Mutating a nanobody against an ABM domain-containing protein

The surface covered by the nanobody was a largely helical face of an ABM domain-containing protein from Enterobacterales, with acidic side chains next to a stretch of leucines and alanines. All structures and effects described here came from computed models and their interface scores, with no experimental measurement.

The target sequence, possibly one domain of a longer protein, was: MSDKPILIIASMIAKPGKGDELYEVLQRCVPPSRLEQGNVHYDLYRSVENSDSFLFHETWKNAAAVDLHEAQPHFLTLLKEAGPLLAEAPLINKI

The starting binder, a 122-residue nanobody (VHH), was: QVQLVESGGGLVQAGGSLRLSCAASGSTSGIDPIGWYRQAPGKQRELVAVISSRGRTGYADSVEGRSTISSDNAKNTVYLQLSSLKPEDTAVYYCNALIINIGSPSLFEDYWGQGTQVTVSS

Predicted starting complex, target first:
Amino acid sequence: MSDKPILIIASMIAKPGKGDELYEVLQRCVPPSRLEQGNVHYDLYRSVENSDSFLFHETWKNAAAVDLHEAQPHFLTLLKEAGPLLAEAPLINKI
Amino acid sequence: QVQLVESGGGLVQAGGSLRLSCAASGSTSGIDPIGWYRQAPGKQRELVAVISSRGRTGYADSVEGRSTISSDNAKNTVYLQLSSLKPEDTAVYYCNALIINIGSPSLFEDYWGQGTQVTVSS
Repeated sequence: MSDKPILIIASMIAKPGKGDELYEVLQRCVPPSRLEQGNVHYDLYRSVENSDSFLFHETWKNAAAVDLHEAQPHFLTLLKEAGPLLAEAPLINKI
Repeated sequence: QVQLVESGGGLVQAGGSLRLSCAASGSTSGIDPIGWYRQAPGKQRELVAVISSRGRTGYADSVEGRSTISSDNAKNTVYLQLSSLKPEDTAVYYCNALIINIGSPSLFEDYWGQGTQVTVSS
């Protein structure tokens, strides 16, 4: 059970007018996340219909890989910089 | 408030071992995970190992097989055992305690110790 792949769907909505700023913050996390040993894929999407709306689609090899990812400096930087730009709390689903 | 105090660093010959300790005090509820990081001169701080509140561990590739992270919850202390040390392991080692609260505007709180120096001579 603990070694099963973990799928993460994380959605975020920027404050009005902050969509481009949020994009820059989020996209900087993509390359270093993809270099993590436990990452299967790490994809950022921006809604065509609402340019303030974003989604991460990620798969990690197991729960330990997620633990490592969520302690990485690049992830913590994302949280620190994204927080002020968000209109509401992120919605995170781990499957 | 959480206070973190690292200890156990020092000068050691290549091939040697050290055990680092991170003692947590204060309002420690909600901490998950605790991690060890290191920063060599002129380099960015990097993650070394992490331990969750339920004891699940993760290790950076650079130390996998040469390190063990463990906890003693009765003492609110997390340990990092380093073995087969190399000069490249020379750095200041920091522990970090995270309280992730994505329902809060800040999304998380983190607490860092002051660090302990590990120096590995050839």

Residues are numbered sequentially along each chain, without an antibody numbering scheme. At the start, the binder's framework residue Tyr37 hydrogen-bonded to the backbone of target Ala71 and lay against Pro73, while framework Leu47 covered target Leu68, Ala71 and Gln72. In CDR2, Val50 rested on target Asp67, Leu68 and Ala71, and Arg56 lay over target Ala63 and Ala64 and formed a salt bridge with Asp67. From CDR3, Leu98 met target Leu76, Leu107 met target Leu79, Gly83 and Pro90, and Phe108 met target Leu79 and Lys80. A script chose the mutations, and each mutant was made from and compared with the best design so far, called the baseline.

With p.Gly103Trp in CDR3, predicted binding was weaker. The glycine had only grazed target Ala89, and the mutant could not be placed on the target with confidence. Glycine allows backbone turns that other residues resist, so tryptophan may have disturbed the loop.

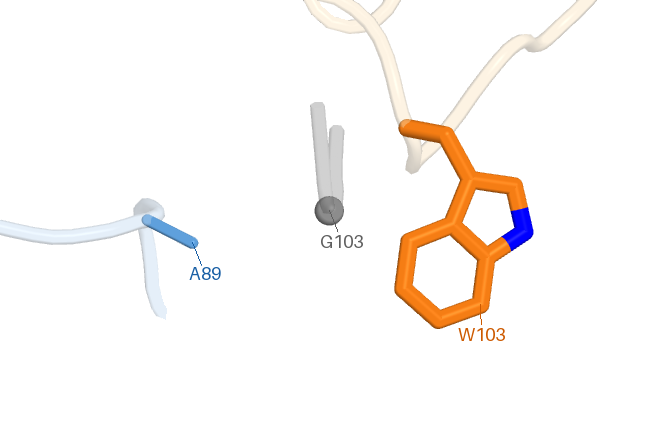
The p.Gly103Trp mutant laid onto the baseline pose near target Ala89, with the old side chain in gray, the new one in orange and target residues in blue. Only one of the repeated predictions is pictured each time, with dashes for its possible hydrogen bonds; the text counts only contacts that most of the models share.

The CDR3 mutant p.Ile100Phe ranked far higher. Isoleucine had made no lasting contact, whereas phenylalanine lay against target Glu70, Leu76 and Leu79, and the binder's Leu98 also gained contact with target Ala71. The longer, flat ring probably reached a hydrophobic patch that the branched isoleucine could not cover. This mutant became the baseline.

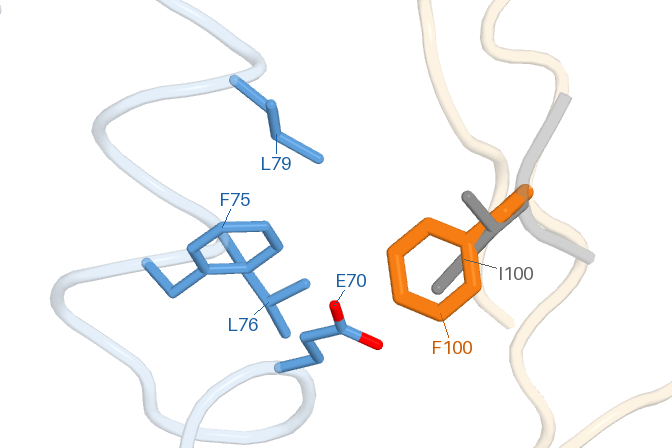
The p.Ile100Phe site with target Glu70, Phe75, Leu76 and Leu79.

In CDR2, p.Gly58Thr was expected to give a much weaker binder. Gly58 had sat at the edge of contact with target Ala64 and Leu68, and threonine left no reliable model of the complex. There may have been little room for a side chain between this part of the binder and the target helix.

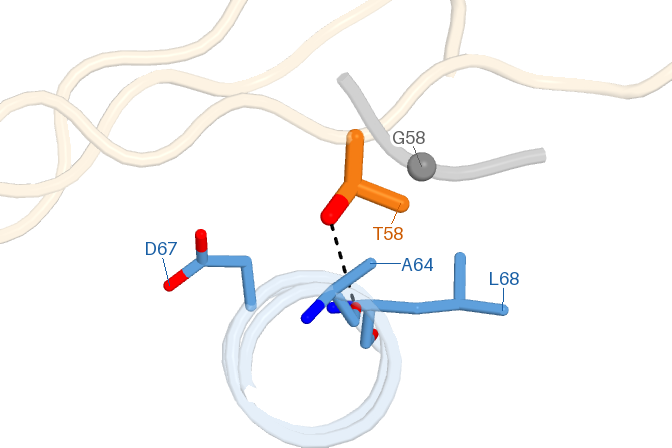
The p.Gly58Thr site beside target Ala64, Asp67 and Leu68.

A mutant combining p.Val50Asp and p.Arg56Asn in CDR2 with p.Ile102Trp in CDR3 underperformed badly in silico. In the baseline, Val50 had covered target Asp67 and Leu68, Arg56 had paired with target Asp67, and Ile102 had rested on target Pro90 and Ile92. The mutant's placement was uncertain. Removing a positive partner of Asp67 while adding a negative neighbor was plausibly unfavorable, although the three effects could not be separated.

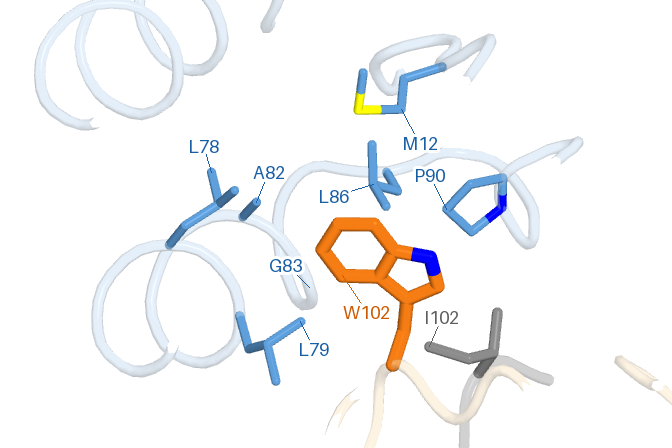
The p.Ile102Trp site among target residues including Leu79, Gly83, Leu86 and Pro90.

The CDR2 mutation p.Thr57Gly was far inferior by the score. Thr57 had only brushed target Ala64, so lost contacts did not explain why the model became unreliable. A second glycine next to Gly58 may have made the segment too flexible to hold Arg56 in place.

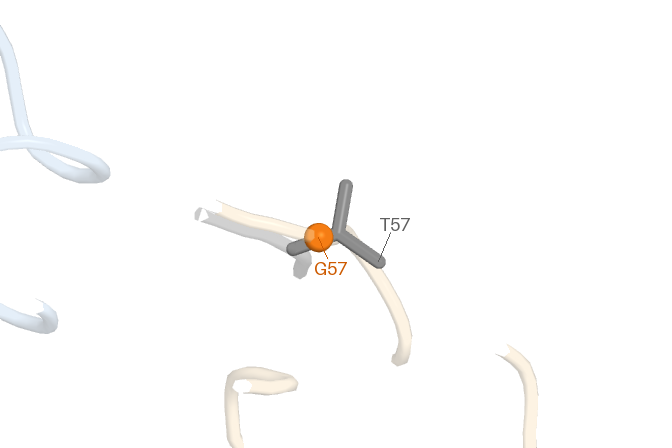
The p.Thr57Gly mutant laid onto the baseline pose, with no target residue close enough to draw.

Predicted binding was much weaker with p.Leu98Lys in CDR3. Leucine had nestled against target Ala71 and Leu76, and the lysine mutant had no dependable bound arrangement. A charged group is costly to bury among nonpolar side chains, which probably outweighed any attraction to the nearby target Glu70.

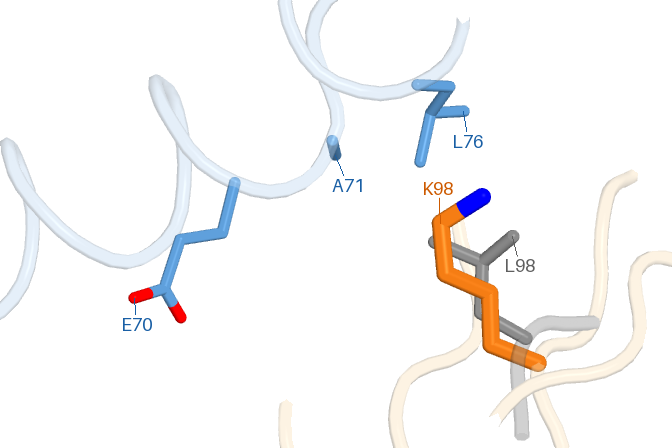
The p.Leu98Lys mutant laid onto the baseline pose near target Glu70, Ala71 and Leu76.

Together, p.Arg56Tyr in CDR2 and p.Pro105Ala and p.Phe108Leu in CDR3 ranked far lower. Arg56 had supplied the salt bridge to target Asp67, Pro105 had skimmed target Gly83, and Phe108 had covered target Leu76, Leu79 and Lys80. No convincing complex emerged. Tyrosine could not replace the charge and alanine may have loosened the loop, but no single cause was isolated.

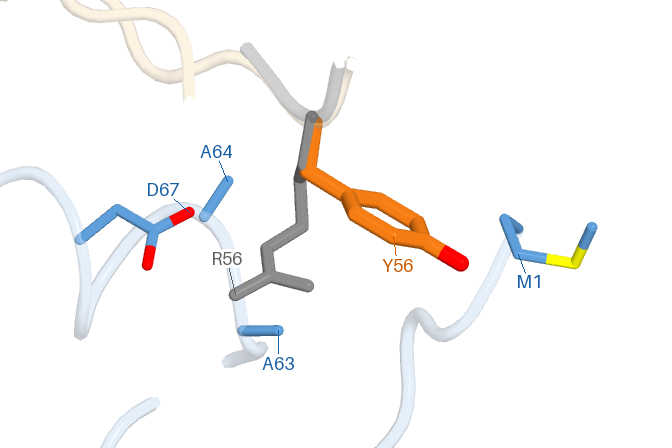
The p.Arg56Tyr site, laid onto the baseline pose, with target Met1, Ala63, Ala64 and Asp67.

The CDR3 mutant p.Asp110Tyr was expected to be a far weaker binder. Asp110 had made only glancing contact with target Lys80, yet the mutant could not be positioned reliably. Opposite charges attract even without close contact, so the aspartate may have contributed more than its slight touch suggested.

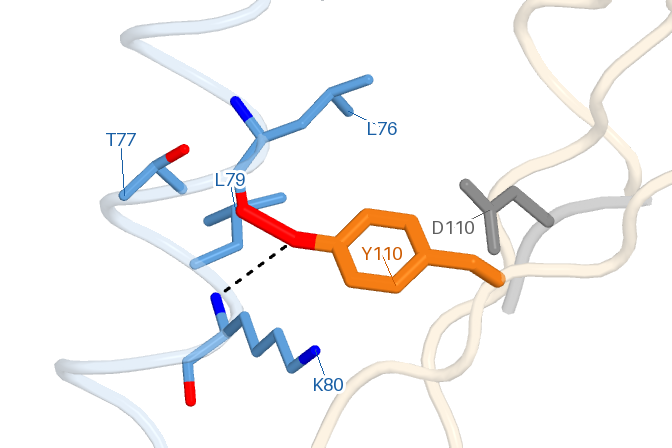
The p.Asp110Tyr site near target Leu76, Thr77, Leu79 and Lys80.

Combining p.Gly58Leu in CDR2 with p.Leu98Ile and p.Leu107Phe in CDR3 gave a mutant that was greatly inferior by the score. Leu98 had fitted against target Ala71 and Leu76, and Leu107 against target Leu79, Gly83 and Pro90, but the mutant's fit was unresolved. Both replacements kept the hydrophobic character while changing the shape. They could not be judged separately, since a side chain at position 58 might alone have been enough to upset the complex.

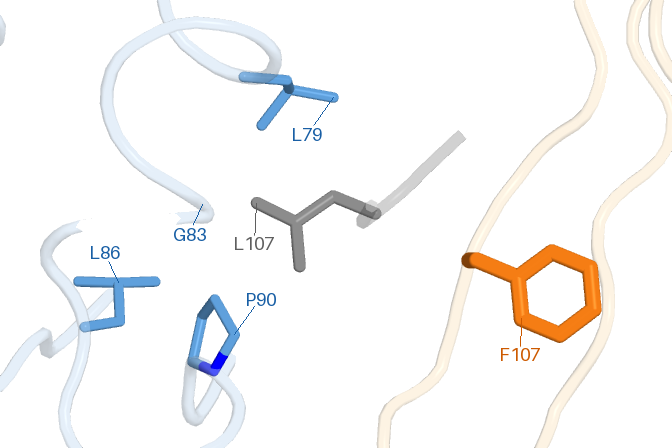
The p.Leu107Phe site, laid onto the baseline pose, with target Leu79, Gly83, Leu86 and Pro90.

The set of p.Gly58Ser, p.Leu98Phe and p.Phe108Asp underperformed by a wide margin in silico, and its model was unreliable. It added a side chain near target Ala64 and Leu68, enlarged the residue facing target Ala71 and Leu76, and put a charge where Phe108 had covered target Leu76 and Leu79. Any of these could have contributed.

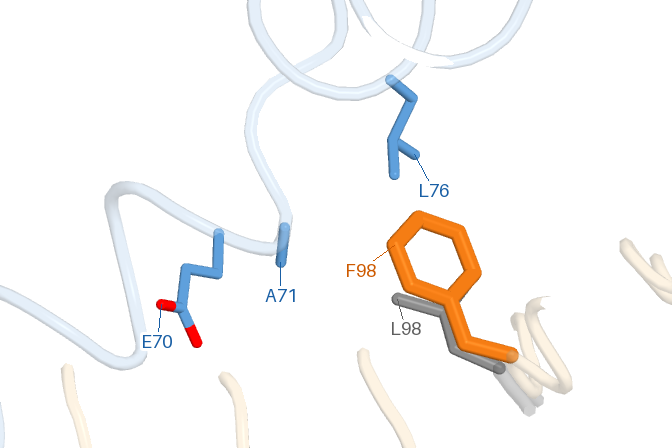
The p.Leu98Phe site, laid onto the baseline pose, with target Glu70, Ala71 and Leu76.

With p.Arg54Glu in CDR2, predicted binding was much stronger. Neither arginine nor glutamate touched the target consistently, and the only contact gained was between the binder's Tyr37 and target Pro73. The contacts did not explain so large an effect, though the charge reversal may have acted indirectly on the loop. The mutation was carried into the new baseline.

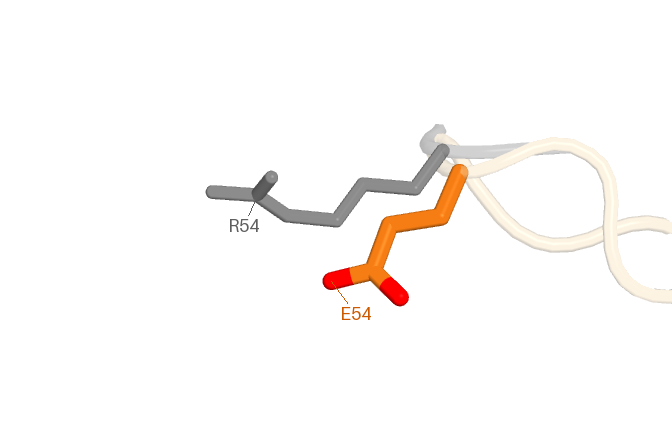
The p.Arg54Glu site, with no target residue close enough to draw.

A mutant carrying p.Glu54Asp, p.Leu98Gly and p.Phe100Ile ranked far lower and could not be modelled on the target with confidence. Glu54 had had no stable partner, but Leu98 and Phe100 had jointly covered target Glu70, Ala71, Leu76 and Leu79. Removing one side chain and shortening the other probably hollowed out this patch, consistent with the earlier advantage of phenylalanine over isoleucine at position 100.

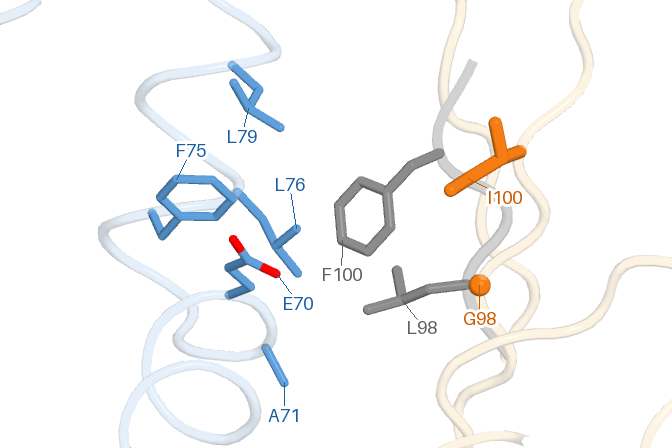
The p.Phe100Ile and p.Leu98Gly sites, laid onto the baseline pose, with target Glu70, Ala71, Phe75, Leu76 and Leu79.

On its own, p.Gly58Phe was far inferior by the score. The glycine had just reached target Leu68, and with the ring in its place the bound position became uncertain. Polar threonine and aromatic phenylalanine had now each done poorly alone, suggesting a need for glycine's small size or backbone freedom.

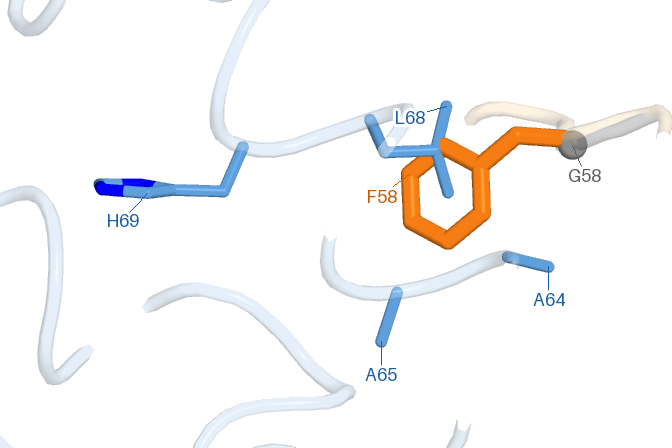
The p.Gly58Phe mutant laid onto the baseline pose beside target Ala64, Ala65, Leu68 and His69.

The combination of p.Arg56Tyr, p.Gly58Leu and p.Phe108Trp was expected to be a much weaker binder, and it yielded no trustworthy complex. It removed the charge that paired with target Asp67 and again filled the space near target Leu68. With these likely liabilities in CDR2, it said little about whether tryptophan could replace Phe108 over target Leu76, Leu79 and Lys80.

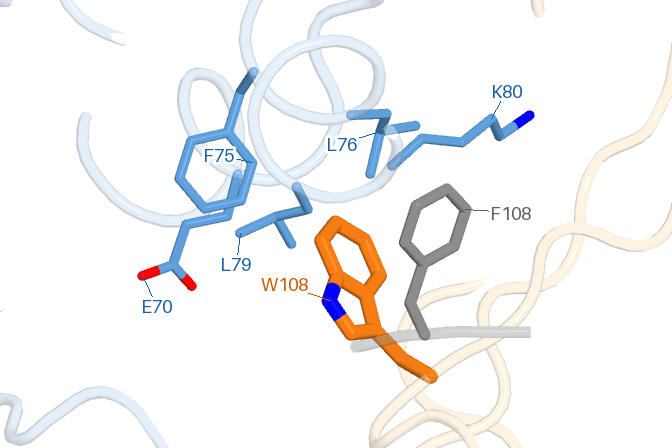
The p.Phe108Trp site, laid onto the baseline pose, with target Glu70, Phe75, Leu76, Leu79 and Lys80.

The single mutation p.Phe108Arg underperformed severely in silico. Phenylalanine had lain across target Leu76, Leu79 and Lys80, whereas arginine held no lasting contact. The binder's Leu98 also lost target Ala71 and Phe100 lost target Leu76, although Tyr37 and Val50 gained packing against Ala71. A positive charge probably suited neither the leucines nor the like-charged Lys80.

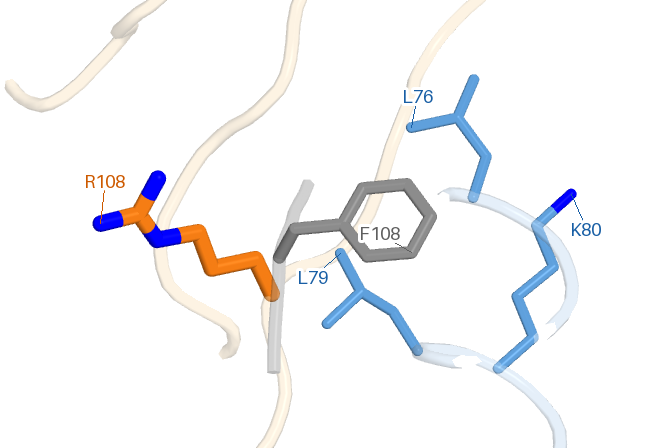
The p.Phe108Arg site with target Leu76, Leu79 and Lys80.

A mutant with p.Pro33Tyr in CDR1 and p.Ile102Tyr and p.Phe108Val in CDR3 outperformed the baseline in silico. Pro33 had made no regular contact, while Tyr33 lay against target Asp67 and Glu70 and hydrogen-bonded to both. Ile102 had touched target Ala89 in this baseline, whereas Tyr102 spread over target Leu79, Pro90 and Ile92. Val108 kept target Leu79 and Lys80 but gave up Leu76, and the binder's Val50 gained target Ala71. Tyrosine offers both a broad ring and a hydroxyl that can donate to a carboxylate, which plausibly suited these sites, though the gain belonged to the set as a whole. All three mutations entered the baseline.

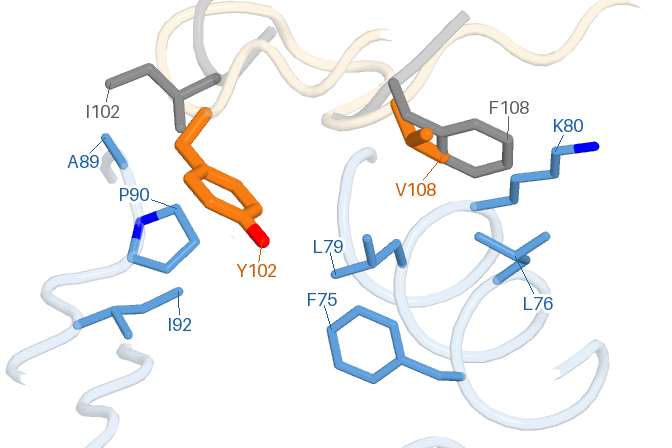
The p.Phe108Val and p.Ile102Tyr sites with target residues including Leu76, Leu79, Lys80, Pro90 and Ile92.

Predicted binding was essentially unchanged by p.Val108Tyr. The ring added target Leu76 to the contacts valine had made with Leu79 and Lys80, and the binder's Phe100 gained target Phe75. However, the binder's Asp110 lost a salt bridge to target Lys80 that was present in the baseline. These changes may have cancelled out, and valine was retained.

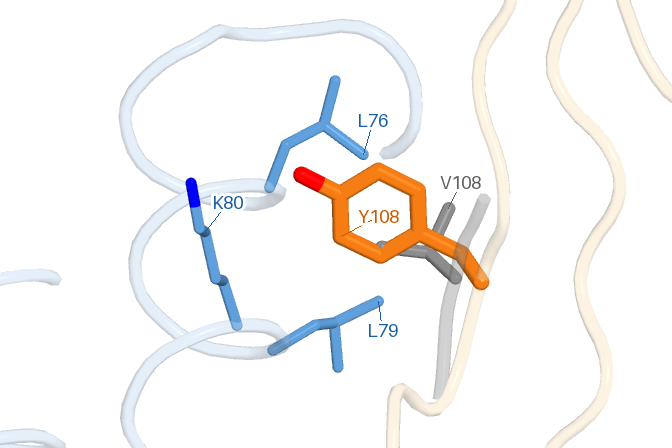
The p.Val108Tyr site with target Leu76, Leu79 and Lys80.

The mutant p.Tyr33Asp ranked lower. Aspartate kept none of the tyrosine's hydrogen bonds or packing with target Asp67 and Glu70. It was probably too short to reach them and repelled by their negative charges. This isolated comparison supported a contribution from Tyr33.

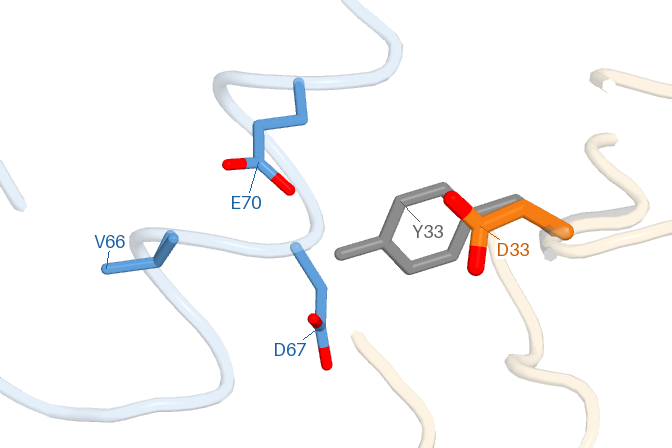
The p.Tyr33Asp site near target Val66, Asp67 and Glu70.

With p.Tyr33Val, p.Tyr102Asn and p.Ser106Arg together, the mutant was inferior by the score. Val33 lost the contacts with target Asp67 and Glu70. Asn102 hydrogen-bonded to the backbone of target Pro90 but no longer covered Leu79, Pro90 and Ile92. Ser106 in CDR3 had grazed target Leu79 and Lys80, while Arg106 found no consistent partner, and the binder's Val50 lost target Ala71. One new hydrogen bond apparently did not repay the loss of both rings, though the individual costs were not separated.

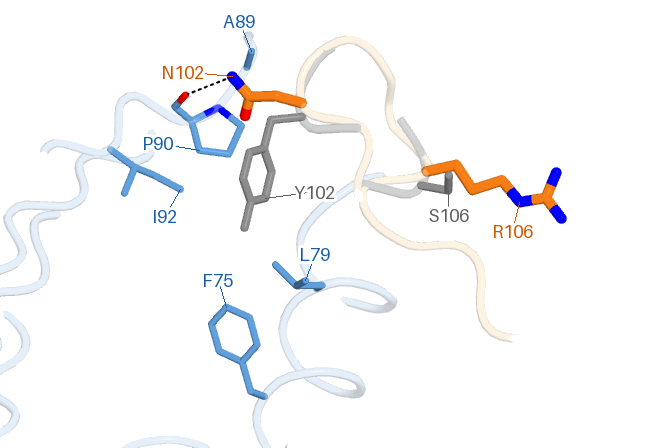
The p.Tyr102Asn and p.Ser106Arg sites with target Phe75, Leu79, Ala89, Pro90 and Ile92.

The best design overall carried p.Pro33Tyr, p.Arg54Glu, p.Ile100Phe, p.Ile102Tyr and p.Phe108Val. It ranked far higher than the starting nanobody, and its interface was predicted with confidence.

Its sequence was: QVQLVESGGGLVQAGGSLRLSCAASGSTSGIDYIGWYRQAPGKQRELVAVISSEGRTGYADSVEGRSTISSDNAKNTVYLQLSSLKPEDTAVYYCNALIFNYGSPSLVEDYWGQGTQVTVSS

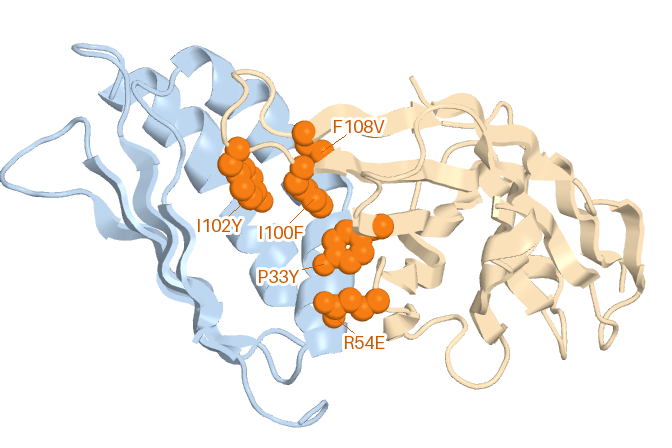
The whole final complex, with the target in pale blue, the binder in pale orange and the side chains that differ from the start as orange spheres.

Against this target, the predictions favored hydrophobic cover for the patch around target Leu76, Leu79, Pro90 and Ile92. The binder supplied it through leucines at 98 and 107, aromatic rings at 100 and 102, and an uncharged residue at 108, where valine and tyrosine did about equally well. Around this patch they favored complementary polar groups: the hydroxyl of Tyr33 for target Asp67 and Glu70, the positive Arg56 for target Asp67, and the negative Asp110 for target Lys80. Arg56 was only ever replaced alongside other mutations, so its importance remained an inference. Tyr37, Leu47 and Val50 completed the cover around target Leu68, Ala71 and Pro73, and framework Asp61 hydrogen-bonded to target Gln37.

The predictions also favored keeping the binder's Thr57, Gly58 and Gly103 despite their scant contacts, and preferred glutamate to arginine at 54 for reasons the contacts did not reveal. The changes to avoid, by these computations, were a side chain at 58, a bulky ring at 103 or 110, a positive charge at 98 or 108 facing the target's leucines, and a negative charge at 33 facing its acidic pair.